The binder covers a surface of TsaE, a tRNA threonylcarbamoyladenosine biosynthesis protein from Desulfonatronospira, made up of a short strand, nearby loops and an acidic helix. All structures and outcomes here are computed predictions, untested by experiment.

Target sequence: MVDLSFVKPLFLPDEEATLELGRKLGLFFTSRGFFPAVFFCGELGTGKTTMIRGIVSALPGGDEAEVSSPSFNLANIYPTRPETLHVDLYRLQGLEPDQDVEELLAGQERLILLEWGDFLPESQRPRDRVDISLKFCNGSREALITLSGEGEKLRSSSICG

Starting binder, a 94-residue minibinder: MSFKELYRKLRKKGLQRIKRAPFKGGKYTLILYDKKKGKPAVEVILDKDDKYSTEKEWVDAWATMLWLYDKNGGKRQILTSKEFKKALEEYKKQ

Structure prediction before any mutation:
Amino acid sequence: MVDLSFVKPLFLPDEEATLELGRKLGLFFTSRGFFPAVFFCGELGTGKTTMIRGIVSALPGGDEAEVSSPSFNLANIYPTRPETLHVDLYRLQGLEPDQDVEELLAGQERLILLEWGDFLPESQRPRDRVDISLKFCNGSREALITLSGEGEKLRSSSICG
Amino acid sequence: MSFKELYRKLRKKGLQRIKRAPFKGGKYTLILYDKKKGKPAVEVILDKDDKYSTEKEWVDAWATMLWLYDKNGGKRQILTSKEFKKALEEYKKQ
């Protein structure tokens, strides 16, 4: 069980740990019936898409979704319940992505998973969200999870059992 | 055409590049979504084995869809994999 009551880095020794954290988040969102937008930040190769694959795989309908980086698409849509909208802002650096992305984010019925979310100005980010910062740590990775708005509901003692 | 040029042309026309993956790893759909009309303009249904990986491949695919959009006066169209491969080859000859 992911403990979201702490604001401490989570250690990810390998790719499987990244996938498993993703799976736990997906299961947690499903168990709560609450699907906040999730914004990923971190350098290339820190495991953003891998964690998204973990999340998607744990959602209803996700076992058959083929998760890959949107790259040259604005977004990928996966047939999970709720549908997953996977956005990657990397290729939009130096362009004006905010209007296109803002309109996609205005939809309320999809789980939004957005890579390179720090490219979007704070004023254009959903108020209700989870931010996941990934960084390299001595050959491994760390994830720092930050909750905002209704995302704070995930912090509750529900993980205390 | 470069990715930046493609992006600008699509943005000017109010068109967005969306990929929709169907359940159970079947066919997937590339969608040129018309923001002004709030619905798809060009849809291409591809087999899962028809994958693009390089920037050139992706830009060529989306540029072909824009070319089809322009040729059809912006009217909605849906293409099979075979129809799109033919259109892609025709576009590349331009």

The binder's first strand pairs with the target strand around Ala75 and Ile77. Its first helix lies against target Leu92 and Leu95 and reaches Glu96 and Asp100, while both its first and second helices touch target Phe72. Each mutant is built from and compared with the parent, the best design so far.

## Mutant 1: Y7M and W58S

Binder Tyr7, in the first helix, rests against target Leu92 and Leu95 and hydrogen bonds to Asp100 and the Glu96 backbone. Binder Trp58, in the second helix, covers target Phe72 and Asn73. In terms of binding the target, Y7M with W58S presumably makes the binder far inferior to the parent. No reliable complex emerges. Methionine lacks the hydroxyl and serine leaves little to cover Phe72, so either could be responsible.

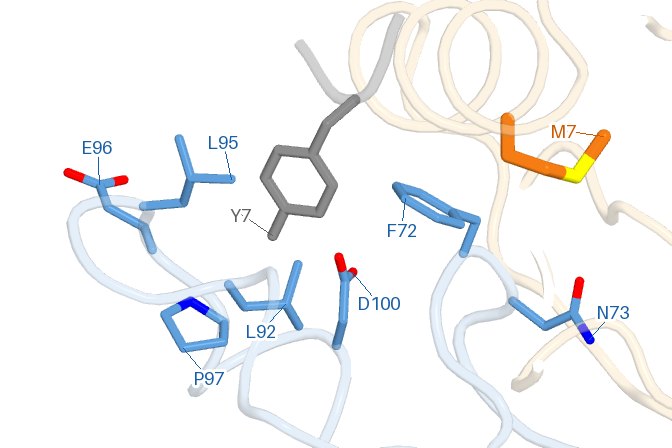
Y7M overlaid on the parent's pose near target Leu92, Leu95 and Asp100, with the old side chain gray, the new one orange and target residues blue. The close-ups each come from a single predicted structure, whose polar contacts are dashed; some don't hold up in repeat predictions, and the text doesn't count them.

## Mutant 2: E55L

Binder Glu55, in the second helix, lies against target Phe72. In simulations of the complex, the E55L mutant binds far less favorably than the parent. Leu55 still touches Phe72, but binder Phe3 loses target Leu92, and binder Tyr7 trades its hydrogen bonds to Glu96 and Asp100 for Asp98. Although leucine would seem to suit an aromatic neighbor, the carboxylate may help position the binder, perhaps through attraction to nearby target Arg91.

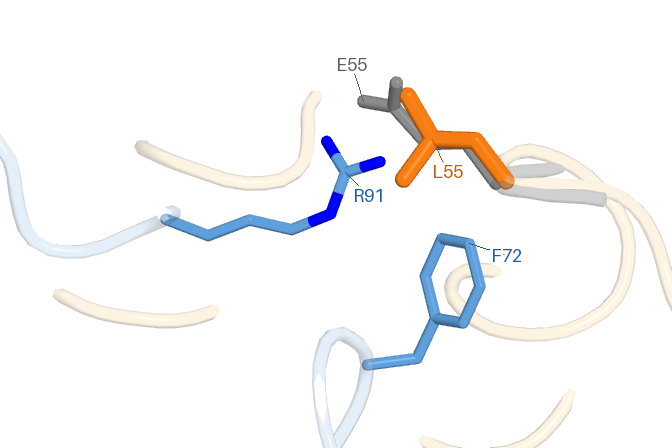
E55L beside target Phe72 and Arg91.

## Mutant 3: Y7H

This replacement puts a smaller, more polar ring in place of binder Tyr7, which spans target Leu92, Leu95, Glu96 and Asp100. With Y7H, the binder is predicted to bind much less strongly. The model cannot place it with confidence. Histidine probably covers the leucines poorly and falls short of tyrosine's polar partners.

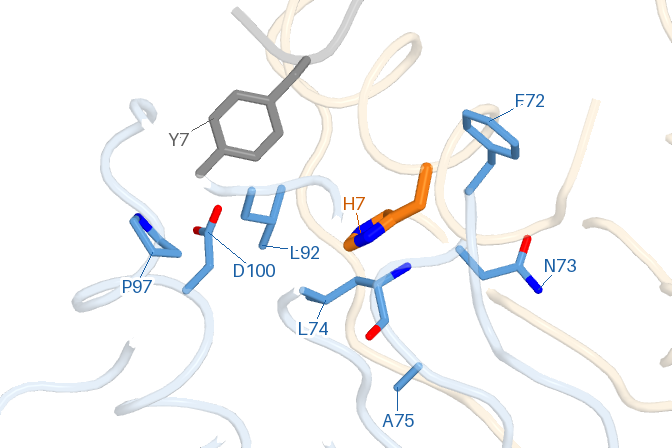
Y7H overlaid on the parent's pose near target Leu92, Pro97 and Asp100.

## Mutant 4: I18K and E55R

Binder Ile18, in the first strand, contacts target Ile77, and binder Glu55 touches target Phe72. Together, I18K and E55R presumably make a far poorer binder than the parent. The docking is unresolved. Lysine brings charge to a hydrophobic contact, while arginine removes the carboxylate and may repel target Arg91. Their effects cannot be separated.

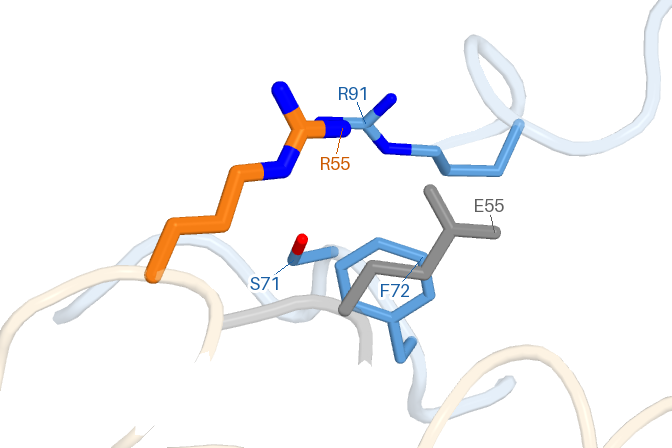
E55R overlaid on the parent's pose near target Phe72 and Arg91.

## Mutant 5: Y7E

Here an acid replaces the binder Tyr7 ring that lies on target Leu92 and Leu95 and bonds to Asp100. In the modelled complex, the Y7E mutant binds far less favorably than the parent. No dependable pose is found. Glutamate offers little hydrophobic surface and likely repels Asp100. With the methionine and histidine results, this suggests a need for a large ring with a hydrogen bond donor at its tip.

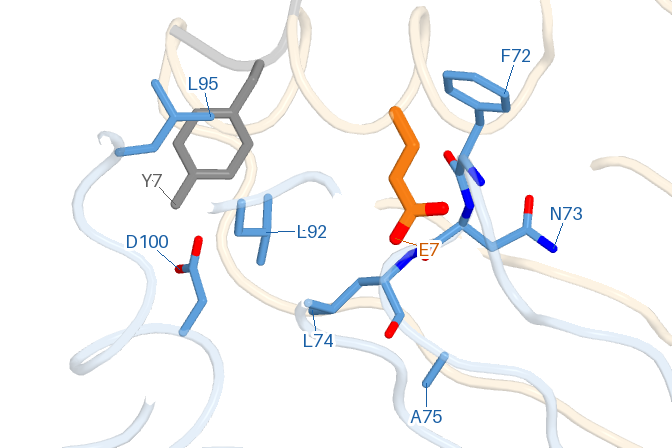
Y7E overlaid on the parent's pose near target Leu92, Leu95 and Asp100.

## Mutant 6: Q16S and R17E

Binder Gln16 touches target Leu74. Its strand neighbor Arg17 lies along Asn73 and Leu74, hydrogen bonds to the Phe72 backbone, and pairs backbone to backbone with Leu74 and Ala75. Carrying Q16S and R17E, the binder is expected to bind much less strongly. Its position on the target becomes uncertain. Serine may be too short to cover Leu74, and glutamate can neither donate arginine's side-chain hydrogen bonds nor complement an acidic surface. Either may contribute.

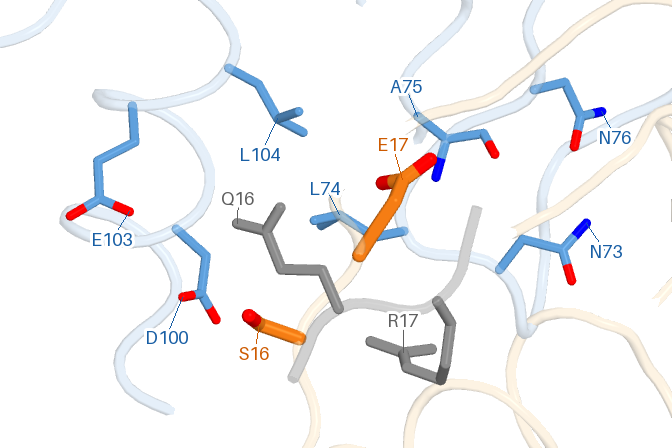
Q16S and R17E overlaid on the parent's pose near target Asn73, Leu74, Ala75 and Asp100.

## Mutant 7: G25N and W62H

Binder Gly25 sits in a loop without steady target contact, while binder Trp62, in the second helix, hydrogen bonds to target Asn73 and the Phe72 backbone. For binding, G25N with W62H is presumably far inferior to the parent. The prediction settles on no clear arrangement. The smaller histidine may miss tryptophan's partners, although losing a flexible glycine could also strain the loop.

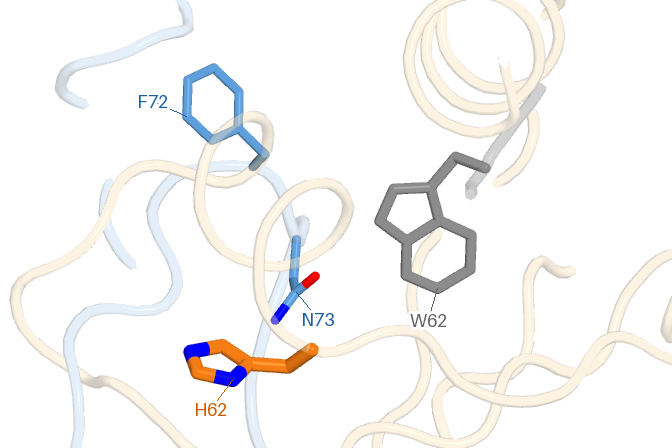
W62H overlaid on the parent's pose near target Phe72 and Asn73.

## Mutant 8: K24F

Binder Lys24, in the loop after the first strand, only grazes target Glu64. In simulations, the K24F mutant binds far less favorably than the parent. No trustworthy complex forms. So faint a contact does not explain the size of the effect, though a positive charge plausibly suits this acidic loop better than a phenyl ring.

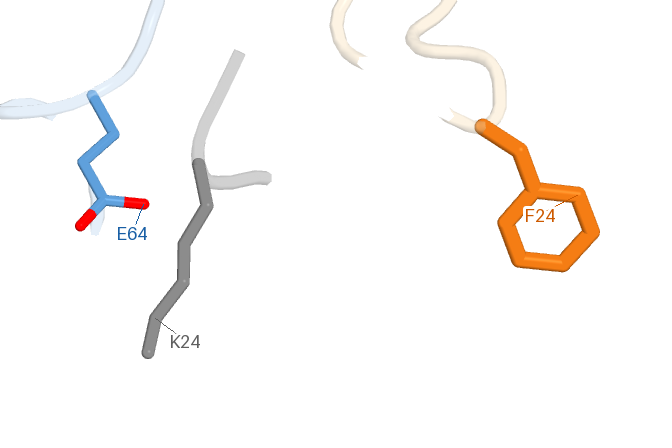
K24F overlaid on the parent's pose near target Glu64.

## Mutant 9: K19Q and K51G

Binder Lys19 pairs through its backbone with target Ala75 and Ile77 and touches Asn73 and Asn76. Binder Lys51, in a loop, has no lasting target contact. With K19Q and K51G, the binder is predicted to bind much less strongly. Gln19 keeps the pairing and hydrogen bonds to Asn73 but leaves Asn76, and binder Tyr7 loses its bond to the Glu96 backbone. These modest shifts explain little. Reduced positive charge or a loop loosened by glycine may matter.

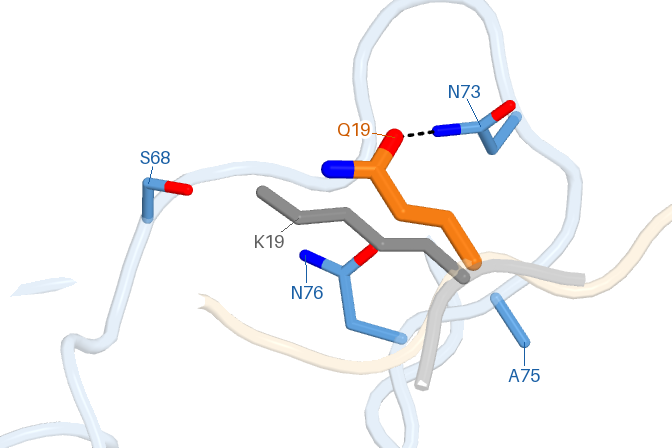
K19Q beside target Asn73, Ala75 and Asn76.

## Mutant 10: A21V

Binder Ala21, just past the first strand, forms a backbone hydrogen bond with target Ile77 and touches Tyr78. In terms of binding, A21V presumably makes the binder superior to the parent. Val21 keeps these contacts. Binder Tyr28 gains a hydrogen bond to target Glu66 and binder Lys35 settles against Asp100, while Tyr7 loses its bonds to Glu96 and Asp100. Valine likely covers Tyr78 more fully and favors the extended backbone that pairing requires. This mutant becomes the parent.

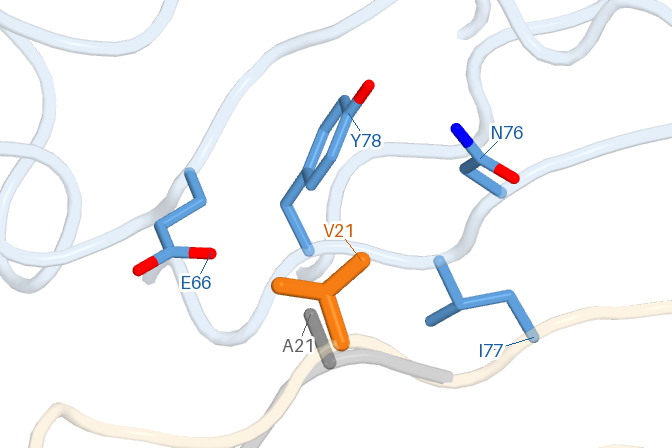
A21V beside target Ile77 and Tyr78.

## Mutant 11: K19L

In the new parent, binder Lys19 pairs with target Ala75 and Ile77 and touches Asn76. In simulations, the K19L mutant binds about as favorably as the parent. Leu19 preserves these contacts, and binder Tyr7 regains its bond to target Asp100. The position appears to work mainly through its backbone, with no strict need for charge. The parent keeps Lys19.

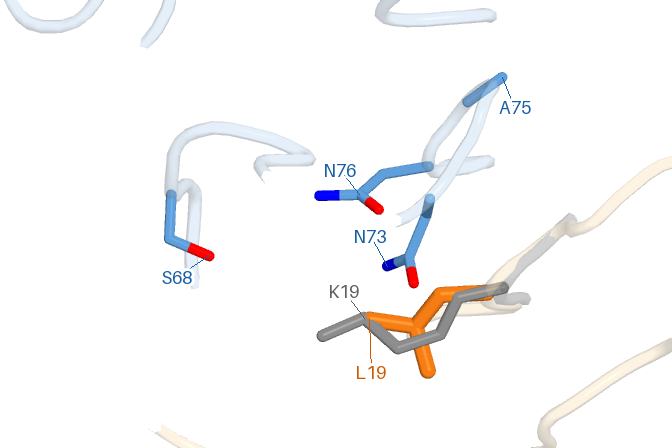
K19L beside target Asn73, Ala75 and Asn76.

## Mutant 12: K19W and F23Y

Binder Lys19 lies beside target Asn76, and binder Phe23, in the following loop, rests against target Pro79. With K19W and F23Y, the binder is expected to bind less strongly. Trp19 keeps the pairing and adds contact with Asn73, Tyr23 stays on Pro79, and binder Val21 now reaches Pro79 too. The contacts do not account for the decline, although either larger side chain might fit awkwardly.

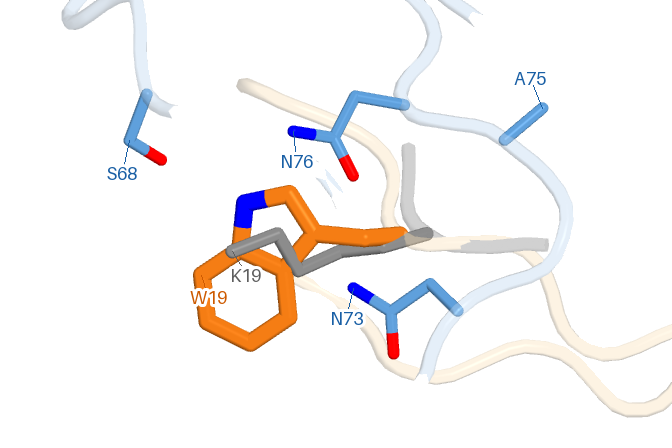
K19W beside target Asn73, Ala75 and Asn76.

## Mutant 13: V21A and E55I

Binder Val21 contacts target Ile77 and Tyr78, and binder Glu55 contacts target Phe72. Combined, V21A and E55I presumably leave the binder far inferior to the parent. The binding mode is no longer well defined. Because V21A merely restores the starting residue, which supports a defined complex, E55I is the likelier cause. Like leucine and arginine, isoleucine removes the carboxylate, and it also suits a helix less well.

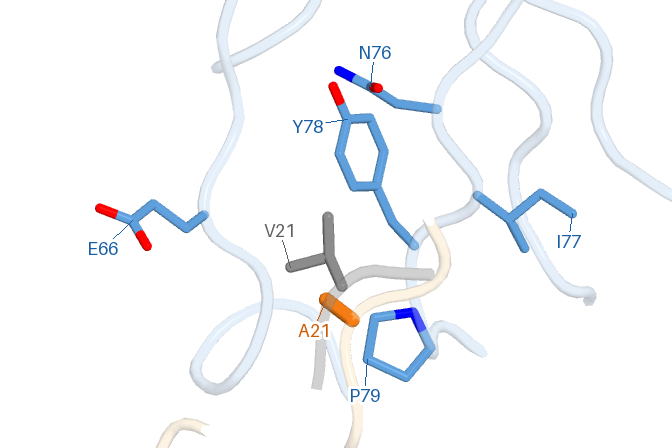
V21A near target Ile77, Tyr78 and Pro79.

## Mutant 14: F3L

Binder Phe3, early in the first helix, sits against target Phe72 and Arg91. In the modelled complex, the F3L mutant binds less favorably than the parent. Leu3 keeps Phe72 but loses Arg91. New interactions elsewhere, including a salt bridge from binder Lys51 to target Glu66, do not compensate. A flat ring probably bridges the aromatic and arginine side chains better than leucine can.

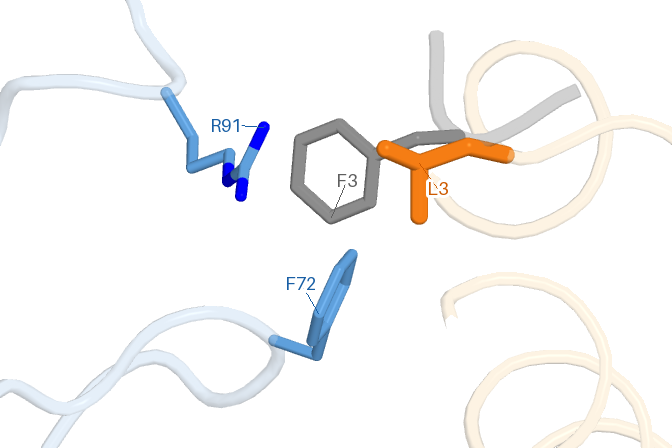
F3L beside target Phe72 and Arg91.

## Mutant 15: R20M and K24E

Binder Arg20, in the first strand, touches target Ile77 and forms a salt bridge with Glu83, though it also lies near Arg110. Binder Lys24 now rests against target Glu64. With R20M and K24E, the binder is predicted to bind much less strongly. Met20 retains Ile77 but loses the salt bridge, Glu24 faces the like charge of Glu64, and binder Trp62 loses its bond to target Asn73. Both replacements plausibly spoil charge complementarity, in unknown proportions.

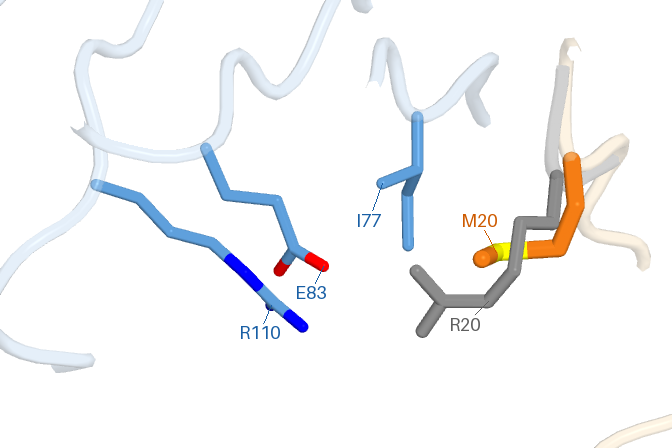
R20M beside target Ile77, Glu83 and Arg110.

## Mutant 16: F23P and Y28P

Binder Phe23 contacts target Pro79, and binder Tyr28, also in a loop, touches and hydrogen bonds to target Glu66. In terms of binding, F23P with Y28P presumably makes the binder superior to the parent. Pro23 stays against Pro79, Pro28 makes no steady target contact, and binder Lys19 loses touch with Asn76. The contacts do not explain the gain. The prolines may stiffen the loop in a shape suited to binding, but neither can be credited alone. Both are carried forward.

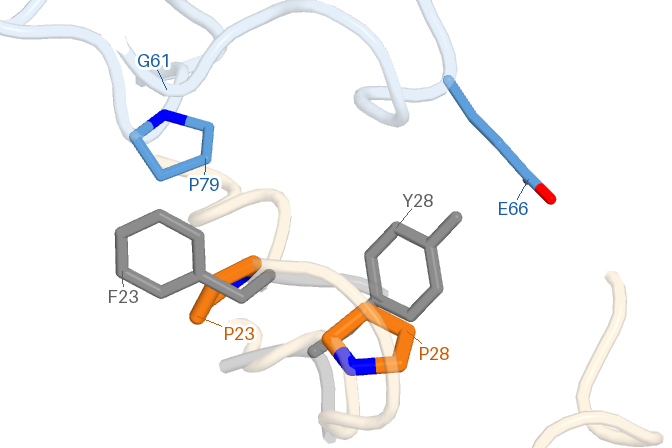
F23P and Y28P near target Glu66 and Pro79.

## The final design

The best design overall carries A21V, F23P and Y28P. It is predicted to bind far better than the starting binder, with a confidently modelled interface.

Final sequence: MSFKELYRKLRKKGLQRIKRVPPKGGKPTLILYDKKKGKPAVEVILDKDDKYSTEKEWVDAWATMLWLYDKNGGKRQILTSKEFKKALEEYKKQ

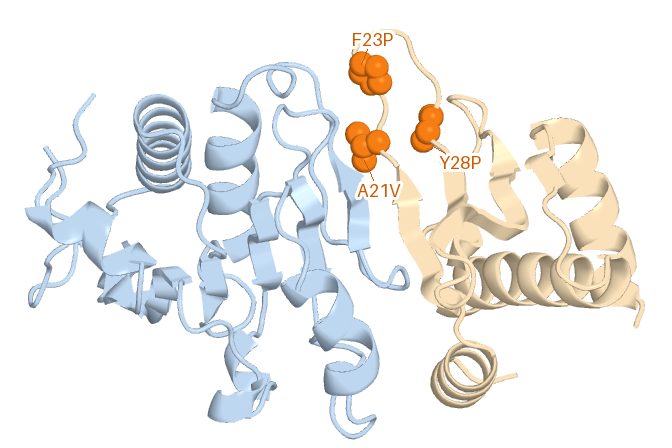
The final complex, with the target pale blue, the binder pale orange and the side chains that differ from the start as orange spheres.

## What this target wants from a binder

The predictions favor a strand, binder residues 17 to 21, that pairs with the target backbone at Leu74, Ala75 and Ile77. Along it, they favor valine at 21 against target Tyr78 and accept lysine or leucine at 19. Binder Arg17 by the Phe72 backbone, Ile18 on Ile77 and Arg20 by Glu83 appear worth keeping, though each is changed only alongside another residue.

On the helices, the predictions favor binder Phe3 against target Phe72 and Arg91, Tyr7 between the leucines and Asp100, and Glu55 beside Phe72. Binder Trp58 and Trp62 also appear suited to Phe72 and Asn73, again on evidence from paired replacements. In the loop, the preference is for Lys24 near target Glu64 and for prolines together at 23 and 28.

The predictions argue against shrinking the aromatic side chains of the helices, making position 55 hydrophobic, giving up the lysine at 24, and placing acids opposite the target's carboxylates.